Recognition of a YdhG-like domain by a nanobody

A glutamate on a helix of the target, a YdhG-like domain-containing protein from Cytophagia, meets all three binding loops of the starting nanobody. Around it lie other acidic residues and a patch of nonpolar side chains. Every structure and binding outcome here is a computer prediction, not a measurement.

Target sequence: MEEELFNQVRDTIISKHPEVTEGTMMSSPGIQLKGKNFAFFYKRSLTVRLGRDFEPESEGIHKYELLNPFKTKPPLKDWFVISYEEAEKWPMLAEIALNQMRSSK

Starting nanobody: EVQLVESGGGVVQPGGSLRLSCAASGFTFFISSNYWYRQAAGIERELIASINVFGRIKYVDSVKGRFTISRDNSENTMYLQMNSLRAEDTGLYYCAARLYTRGGTIRYWGQGTLVTVSS

Backbone model:
């Protein structure tokens, strides 16, 4: 169910935005703009680059964590692992991440 | 370039209604958190209504039940329906958007539209 929803989110955002393509990140299905990932399916979750200033709690997101690909370092500050418990928010979060990549042109 | 342009302000009697509009350009409005503020003479700008990126709406108590915030994504426009207006509602009304960008989170402001409630 989680991956099926991710695939649906991916397919929808690709259909709406011509420059968005499928990709991979960390051997997982991903979504790219001009060859750069902004989302991928990881830990049965939508993992999405929302930026270091994103405030999940202020947007009503409570089931999340920062992406940490490291053993002994702090997590990345700009990638968020958004639980399937927040699944209704996944499509909009993907759009926000896409817009963030586009925002300077 | 991002712009927010308010309209719909004017002079109205107590008990009357106005509908404010906030037209956005340079971004898709629904991917931001959106706000209405008002500022009466001599006081700080007050947040009165908000709608977040997921459509969750909040109001301050003084306008709850009288004001309604909404968005029309097809028109890229946010609205504030103001009913049962009171003299205390007089002020300059601003829309604002909080947008997550590559360079960080940015808050954009409109220029304001004046609402005068007088008998």
């Amino acid at each position: 169910m989680e991956e099926e929803l991710f695939n649906q989110v991916r397919d929808t955002i690709i259909s709406k935005h011509p420059e968005v393509t499928e990709g991979t990140m960390m051997s997982s299905p991903g979504i790219q703009l001009k060859g750069k990932n902004f989302a991928f399916f990881y830990k049965r979750s939508l993992t999405v680059r929302l930026g270091r200033d994103f405030e999940p709690e202020s947007e009503g997101i409570h089931k999340y964590e920062l992406l940490n690909p490291f053993k002994t370092k702090p997590p990345l500050k700009d990638w968020f692992v958004i639980s399937y418990e927040e699944a209704e928010k996944w499509p909009m979060l993907a759009e926000i991440a896409l817009n963030q990549m586009r925002s300077s042109k | 370039e991002v712009q927010l342009v308010e309209s719909g302000g004017g002079v109205v009697q107590p008990g009357g209604s106005l509908r404010l509009s906030c037209a956005a350009s340079g971004f898709t409005f629904f991917i931001s958190s959106n706000y209405w503020y008002r500022q009466a003479a001599g006081i700080e700008r007050e947040l009165i209504a908000s709608i977040n990126v997921f459509g969750r709406i909040k109001y301050v108590d003084s306008v709850k039940g009288r004001f309604t915030i909404s968005r029309d994504n097809s028109e890229n426009t946010m609205y504030l329906q103001m009913n049962s207006l009171r003299a205390e509602d007089t002020g300059l009304y601003y829309c604002a958007a909080r947008l997550y960008t590559r360079g960080g989170t940015i808050r954009y402001w409109g220029q304001g539209t004046l609402v005068t409630v007088s008998s």

Numbering runs sequentially along each chain and follows no antibody scheme. Target residues are labelled as such, and all others are the binder's. Each variant is built on and compared with the working design, the best so far, which changes only when substitutions are kept.

The binder is first altered by p.Phe54Val and p.Arg98Thr. Phe54, in CDR2, nestles among target Glu59, Ile61, Lys89, Met92 and Leu93, while Arg98, in CDR3, forms a salt bridge with that central glutamate. The predicted grip loosens, and no reliable binding geometry emerges. Valine probably underfills the pocket, and threonine cannot replace the charge.

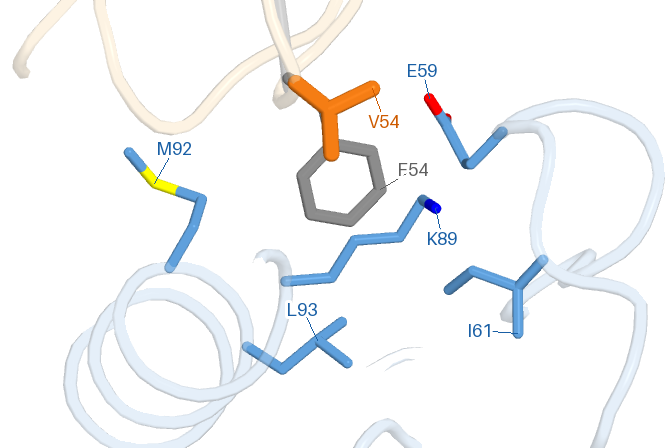
The p.Phe54Val substitution on the earlier pose, with the old side chain gray, the new one orange, and target Glu59, Ile61, Lys89, Met92 and Leu93 blue. These views use one predicted model apiece and draw its polar contacts as dashes; the text follows the consensus of the predictions, so the two can differ.

Binding is next examined for p.Ile31Asp with p.Tyr100Ser. Ile31, in CDR1, rests against target Asn99. Tyr100, in CDR3, lies against target Phe54, Glu59 and Ile96 and hydrogen-bonds to the glutamate. The result is a large predicted loss, with no dependable placement. Removing the ring and bringing a carboxylate to an acidic surface may both contribute.

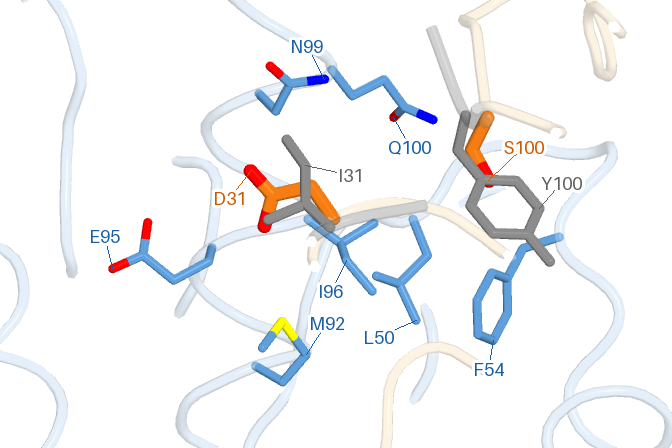
Overlay of p.Tyr100Ser and p.Ile31Asp on the earlier pose, near target Phe54, Ile96 and Asn99.

The p.Ile31Gln, p.Arg98Tyr variant changes the residues that meet target Asn99 and Glu59, respectively. Modelled with the target, it is seemingly a weaker binder. Its contacts are uncertain, but neutral tyrosine cannot form a salt bridge, which may explain part of the loss.

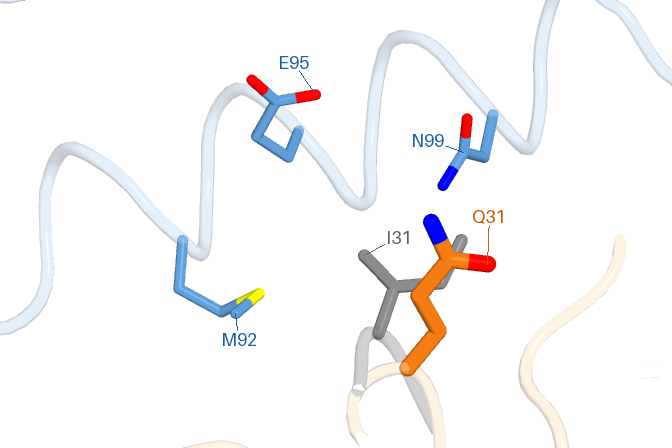
The p.Ile31Gln site beside target Met92, Glu95 and Asn99.

Within CDR3, p.Thr101Arg, p.Arg102Gly, p.Thr105Tyr and p.Ile106Val come together. Thr101 grazes target Gln100 and Ser103, Arg102 hydrogen-bonds to target Ser103 and Ser104, Thr105 brushes target Asp53, and Ile106 has no lasting partner. This variant is predicted to be a far weaker binder than the working design. It has no settled placement, so the cause cannot be assigned.

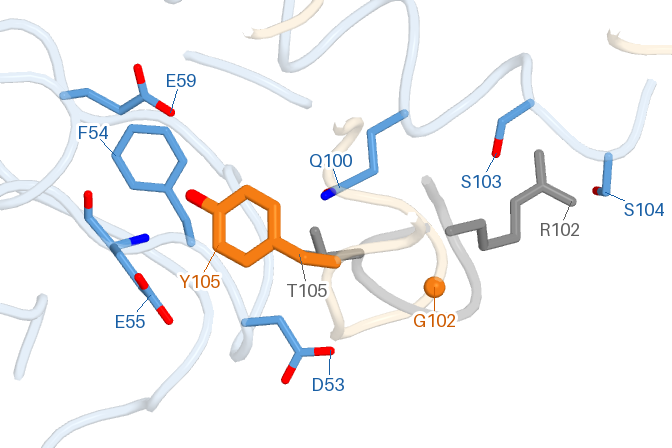
Overlay of p.Arg102Gly and p.Thr105Tyr on the earlier pose, near target Asp53, Ser103 and Ser104.

The pair p.Phe54Glu and p.Arg102Ser replaces the ring in the pocket and the arginine bonded to target Ser103 and Ser104. With these, the binder is expected to bind much less tightly. No clear complex results, plausibly because burying a carboxylate among nonpolar groups, beside target Glu59, is costly.

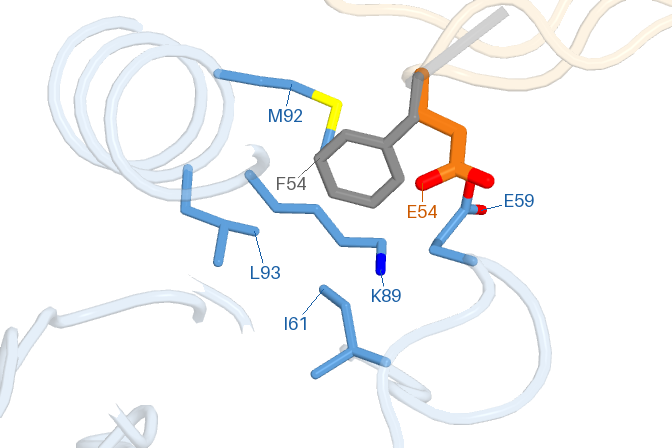
The p.Phe54Glu site among target Glu59, Ile61, Met92 and Leu93.

A variant with p.Arg98Lys and p.Thr105Met alters the salt bridge to target Glu59 and the glancing contact with target Asp53. Set against the working design, its computed binding is superior, and both substitutions are kept. Lys98 pairs with target Glu55 as well as Glu59 and hydrogen-bonds to target Ser58. Met105 lies against target Asp53 and bonds to it through its own backbone, while Tyr100 trades target Ile96 for Asp53. Lysine's compact charged tip may suit this acidic cluster, though either substitution could supply the gain.

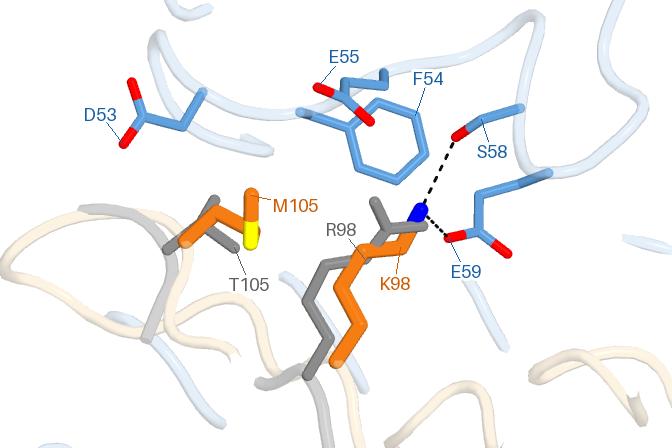
The p.Arg98Lys and p.Thr105Met sites with target Asp53, Glu55, Ser58 and Glu59.

The binder is then altered by p.Val53Ile, p.Lys98Arg, p.Tyr100Phe and p.Thr101Ser. Val53, in CDR2, touches target Met92 and Ile96, Lys98 and Tyr100 both engage target Glu59, and Thr101 skims target Gln100 and Ser103. The modelled grip loosens greatly, leaving the geometry unresolved. Losing both the lysine and the tyrosine hydroxyl may upset the polar network around the glutamate.

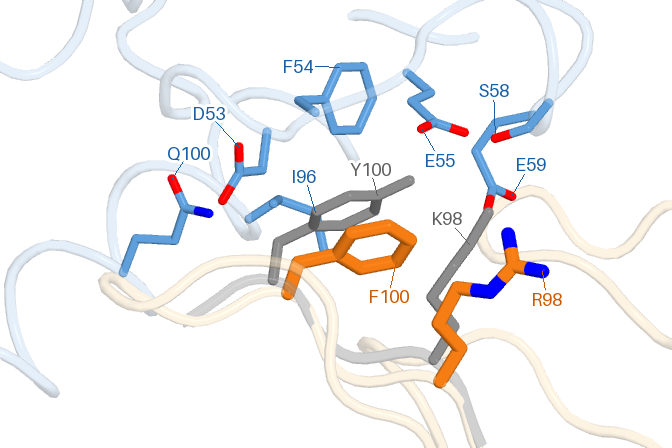
The p.Tyr100Phe and p.Lys98Arg sites with target Phe54, Glu55 and Glu59.

Binding is examined for p.Ser33Thr, p.Val53Asn, p.Tyr100Lys and p.Met105Arg. Ser33, in CDR1, hydrogen-bonds to target Glu59, Val53 covers target Met92 and Ile96, and Tyr100 and Met105 both meet target Asp53. The result is a large predicted loss. The complex is ill defined, perhaps because polar and charged groups replace surfaces suited to close packing.

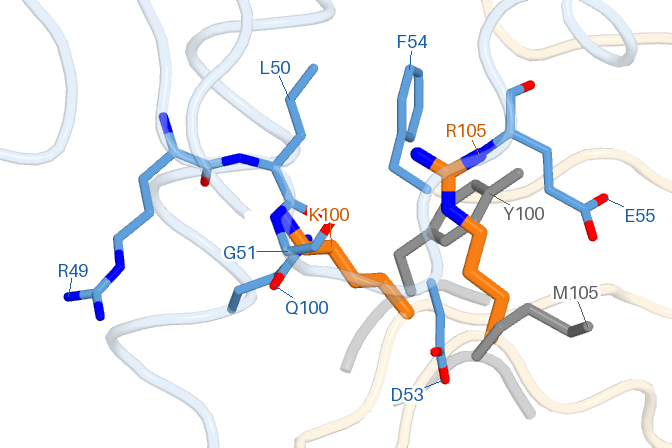
Overlay of p.Tyr100Lys and p.Met105Arg on the earlier pose, near target Asp53, Phe54 and Glu55.

The p.Phe30Trp, p.Gly104Ser variant changes a CDR1 ring resting on target Met92 and a CDR3 glycine grazing target Asp53. Modelled in the complex, it is seemingly a stronger binder, and both substitutions are carried forward. Trp30 spans target Met92 and Glu95, and the backbones of Ser104 and Thr101 bond to target Gln100. Tyr100 regains target Ile96 and adds a backbone bond to target Asn99. The broader ring and a better anchored loop may both help.

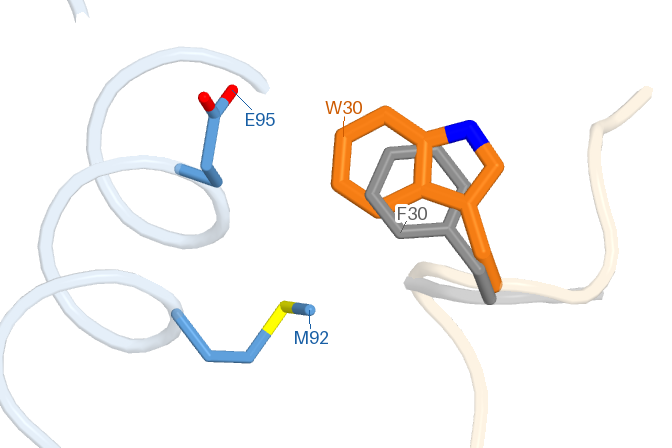
The p.Phe30Trp site beside target Met92 and Glu95.

The substitutions p.Ser33Gly and p.Tyr100Phe each remove a hydroxyl bonded to target Glu59. This variant is predicted to be a far weaker binder than the working design and cannot be placed reliably. Since an aromatic ring remains, at least one hydroxyl probably matters, although glycine's flexibility could also contribute.

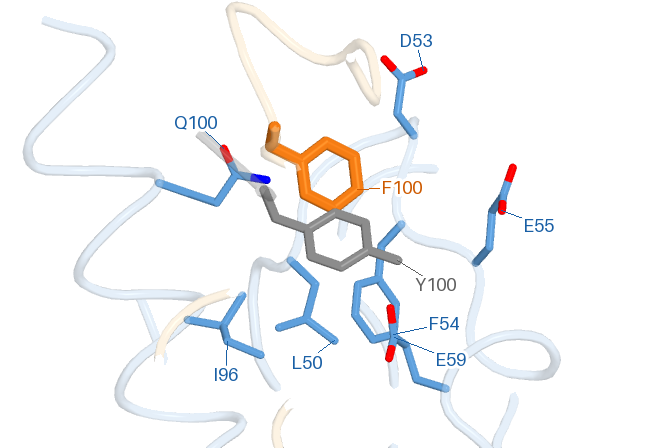
Overlay of p.Tyr100Phe on the earlier pose, near target Phe54, Glu59 and Ile96.

Next come p.Ser33Asn, p.Phe54Ser, p.Arg56Tyr and p.Leu99Glu. Ser33 bonds to target Glu59, Phe54 fills the pocket, Arg56 leans on target Gly60, and Leu99 brushes target Asn99. With these substitutions, the binder is expected to bind much less tightly. Its position is uncertain, and a pocket left empty by serine is one likely cause.

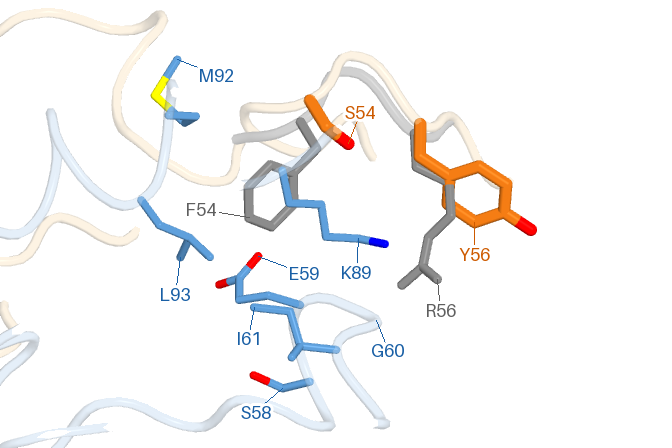
Overlay of p.Phe54Ser and p.Arg56Tyr on the earlier pose, near target Gly60, Ile61 and Met92.

Another variant combines p.Thr28Asp, p.Gly55Arg, p.Thr101Arg and p.Arg102Gly. Thr28 in CDR1 and Gly55 in CDR2 lack steady partners, while Thr101 and Arg102 contact target Ser103 and bond through their backbones to target Gln100. Set against the working design, its computed binding is far superior, and all four are kept.

Asp28 and Arg55 also lack steady partners, and Arg101 retains the bond to target Gln100. Gly102 now bonds backbone to backbone with target Asn99 and Gln100, as Gly103 does with the latter, while Tyr100 leaves target Glu59. Glycine may let the loop approach the helix more closely, though no substitution is isolated. The same changes at 101 and 102 appeared in an earlier losing variant, so their companions or the surrounding design apparently matter.

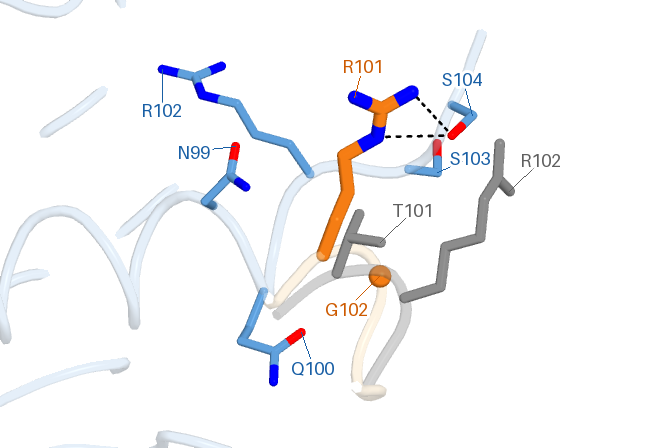
The p.Arg102Gly and p.Thr101Arg sites with target Asn99, Gln100 and Ser103.

The binder is altered by p.Trp30Phe, p.Lys98Arg, p.Met105Trp and p.Ile106Val. Trp30 covers target Met92 and Glu95, Lys98 engages target Ser58 and Glu59, Met105 now only skims target Asp53, and Ile106 has no regular contact. The predicted grip loosens greatly. The binder shifts as Trp105 settles against target Asp53, Phe54 and Ile96, and Tyr100 loses target Phe54. Arg98 bonds to the backbone of target Asp53 without a salt bridge, and Phe30 scarcely reaches target Met92. The bulky indole may win its contacts by displacing better ones.

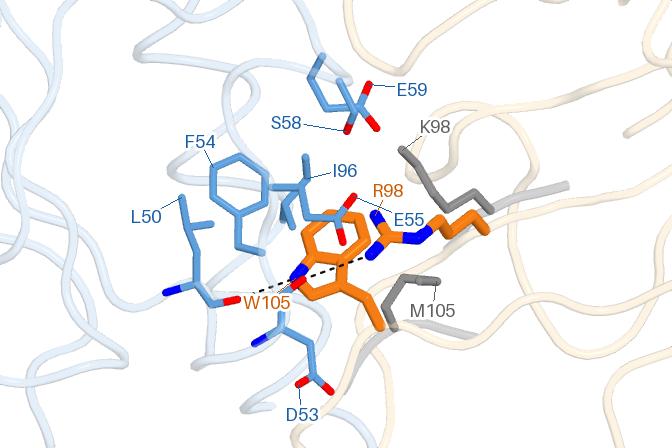
The p.Met105Trp and p.Lys98Arg sites with target Asp53, Phe54, Glu59 and Ile96.

Binding is examined for p.Ser33His, p.Phe54Trp, p.Tyr100Ser and p.Arg101Asn. Ser33 bonds to target Glu59, Phe54 occupies the pocket, Tyr100 lies against target Phe54, Ile96 and Gln100, and Arg101's backbone bonds to that glutamine. The result is a large predicted loss, without a trustworthy structure. Crowding at 33 and 54 and a gap at 100 are all plausible.

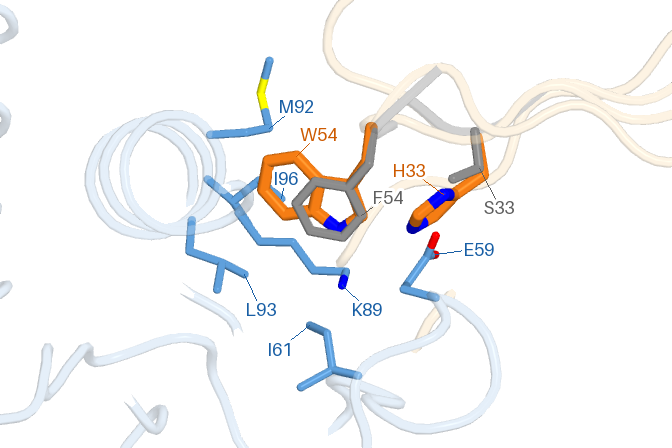
Overlay of p.Phe54Trp and p.Ser33His on the earlier pose, near target Glu59, Ile61 and Met92.

The p.Ile31Leu, p.Lys98Arg variant changes the isoleucine against target Glu95, Ile96 and Asn99 and the lysine at target Ser58 and Glu59. Modelled in the complex, it is seemingly a much weaker binder. Leu31 exchanges target Ile96 for Met92, and Arg98 keeps the salt bridge but loses target Ser58. Gly102 and Gly103 give up backbone bonds to target Asn99 and Gln100, respectively. Because charge and nonpolar character are conserved, side-chain shape probably matters.

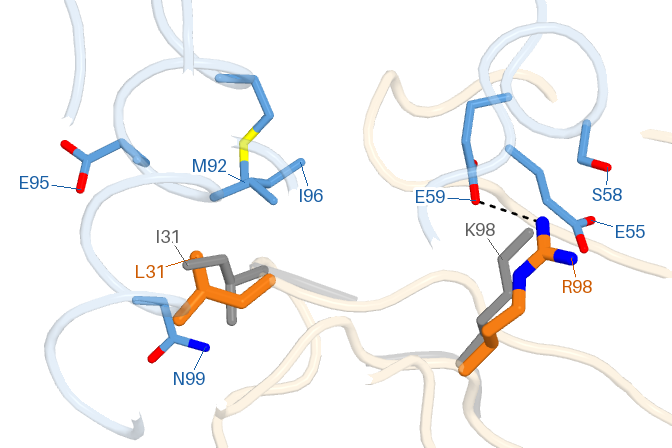
The p.Ile31Leu and p.Lys98Arg sites with target Ser58, Glu59, Met92 and Ile96.

The pair p.Phe54Tyr and p.Tyr100Asp changes the ring in the pocket and the ring against target Phe54, Ile96 and Gln100. With these, the binder is expected to bind far less tightly. No definite arrangement emerges. The added hydroxyl may be hard to bury, and aspartate may be repelled by the target's nearby acids.

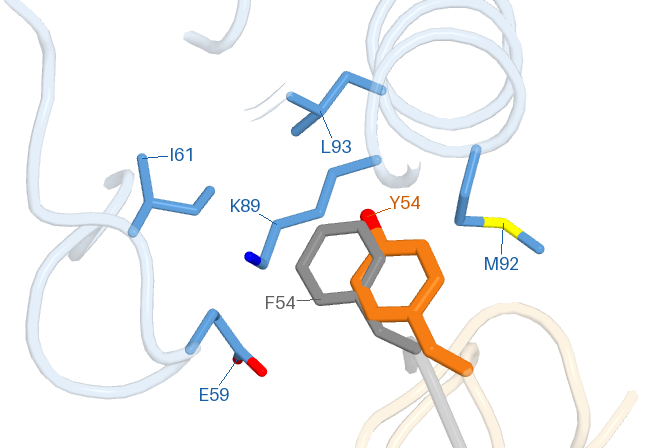
Overlay of p.Phe54Tyr on the earlier pose, among target Ile61, Met92 and Leu93.

A variant with p.Arg55Gly and p.Met105Tyr replaces an arginine without steady contacts and a methionine grazing target Asp53. Set against the working design, its computed binding is far inferior. Tyr105 only brushes target Asp53 and Glu55. Gly102 and Gly103 lose their pairing with the backbone of the target helix, although Gly103 finds target Arg52 and Tyr100 regains target Glu59. A ring at 105 may redirect the loop, or Arg55 may have attracted the acidic site from a distance.

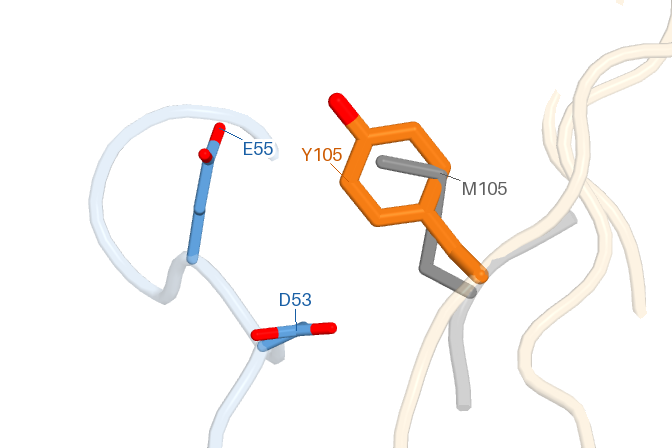
The p.Met105Tyr site beside target Asp53 and Glu55.

The binder is altered by p.Ile31His, p.Lys98His, p.Tyr100Leu and p.Ser104Leu. Ile31 and Tyr100 both touch target Ile96 and Asn99, Lys98 pairs with target Glu59, and Ser104's backbone bonds to target Gln100. The modelled grip loosens greatly, and the new contacts are unknown. Histidine, being mostly neutral, is probably a poor stand-in for lysine, and leucine lacks tyrosine's ring and hydroxyl.

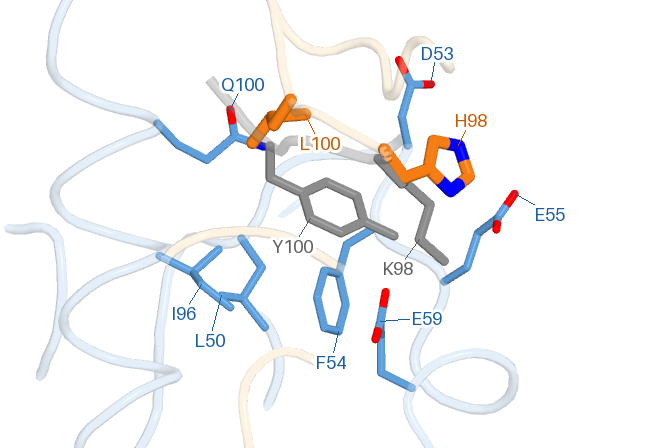
Overlay of p.Tyr100Leu and p.Lys98His on the earlier pose, near target Phe54, Glu59 and Ile96.

Binding is examined for p.Phe54Ile with p.Lys98Tyr, which replace the pocket ring and the partner of target Ser58 and Glu59. The result is a large predicted loss, with no secure placement. A branched side chain may fit the pocket poorly, and tyrosine forfeits the charge.

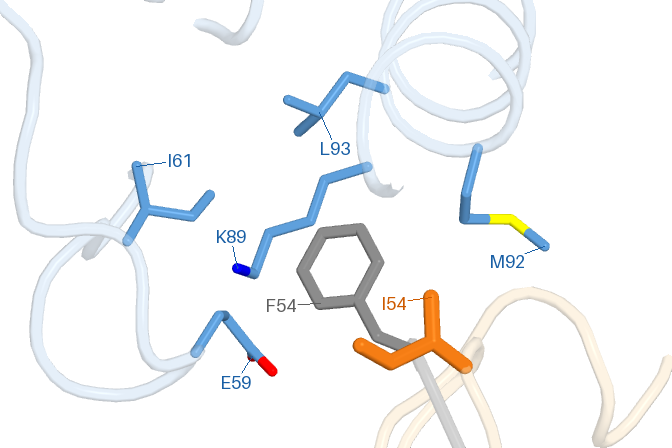
Overlay of p.Phe54Ile on the earlier pose, among target Glu59, Ile61, Met92 and Leu93.

The best design overall carries p.Thr28Asp, p.Phe30Trp, p.Gly55Arg, p.Arg98Lys, p.Thr101Arg, p.Arg102Gly, p.Gly104Ser and p.Thr105Met. Its interface is modelled with confidence, and it is predicted to bind far better than the starting nanobody.

Final sequence: EVQLVESGGGVVQPGGSLRLSCAASGFDFWISSNYWYRQAAGIERELIASINVFRRIKYVDSVKGRFTISRDNSENTMYLQMNSLRAEDTGLYYCAAKLYRGGSMIRYWGQGTLVTVSS

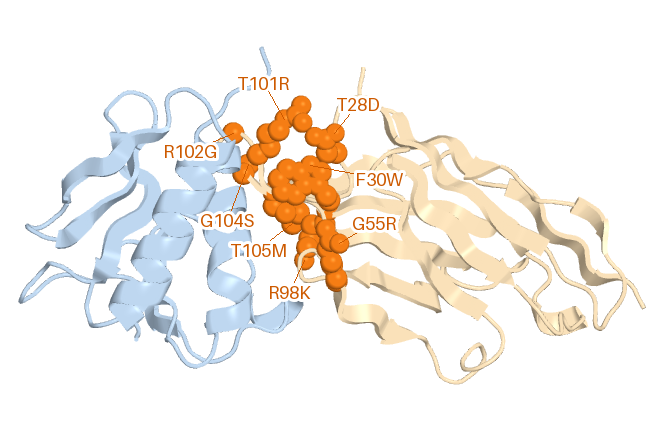
The whole final complex, with the target pale blue, the binder pale orange, and side chains that differ from the start as orange spheres.

The predictions favor a binder that surrounds target Glu59 with a small hydroxyl at Ser33, an amide at Asn52 reaching the glutamate's backbone, and a positive charge at 98, preferably lysine. They favor phenylalanine at 54 for the pocket lined by target Ile61, Met92 and Leu93, and tyrosine at 100, with its ring against target Phe54 and Ile96 and its hydroxyl at the backbone of target Glu55. Trp30, Ile31 and Val53 supply nonpolar cover for the target helix from Met92 to Asn99. Residues 101 to 104, with glycines at their centre, offer backbone hydrogen bonds to target Gln100.

The predictions disfavor variants that replace Ser33, Phe54 or Tyr100, remove the charge at 98, or put an aromatic ring at 105. Because every variant changes several residues at once, each of these preferences remains an inference.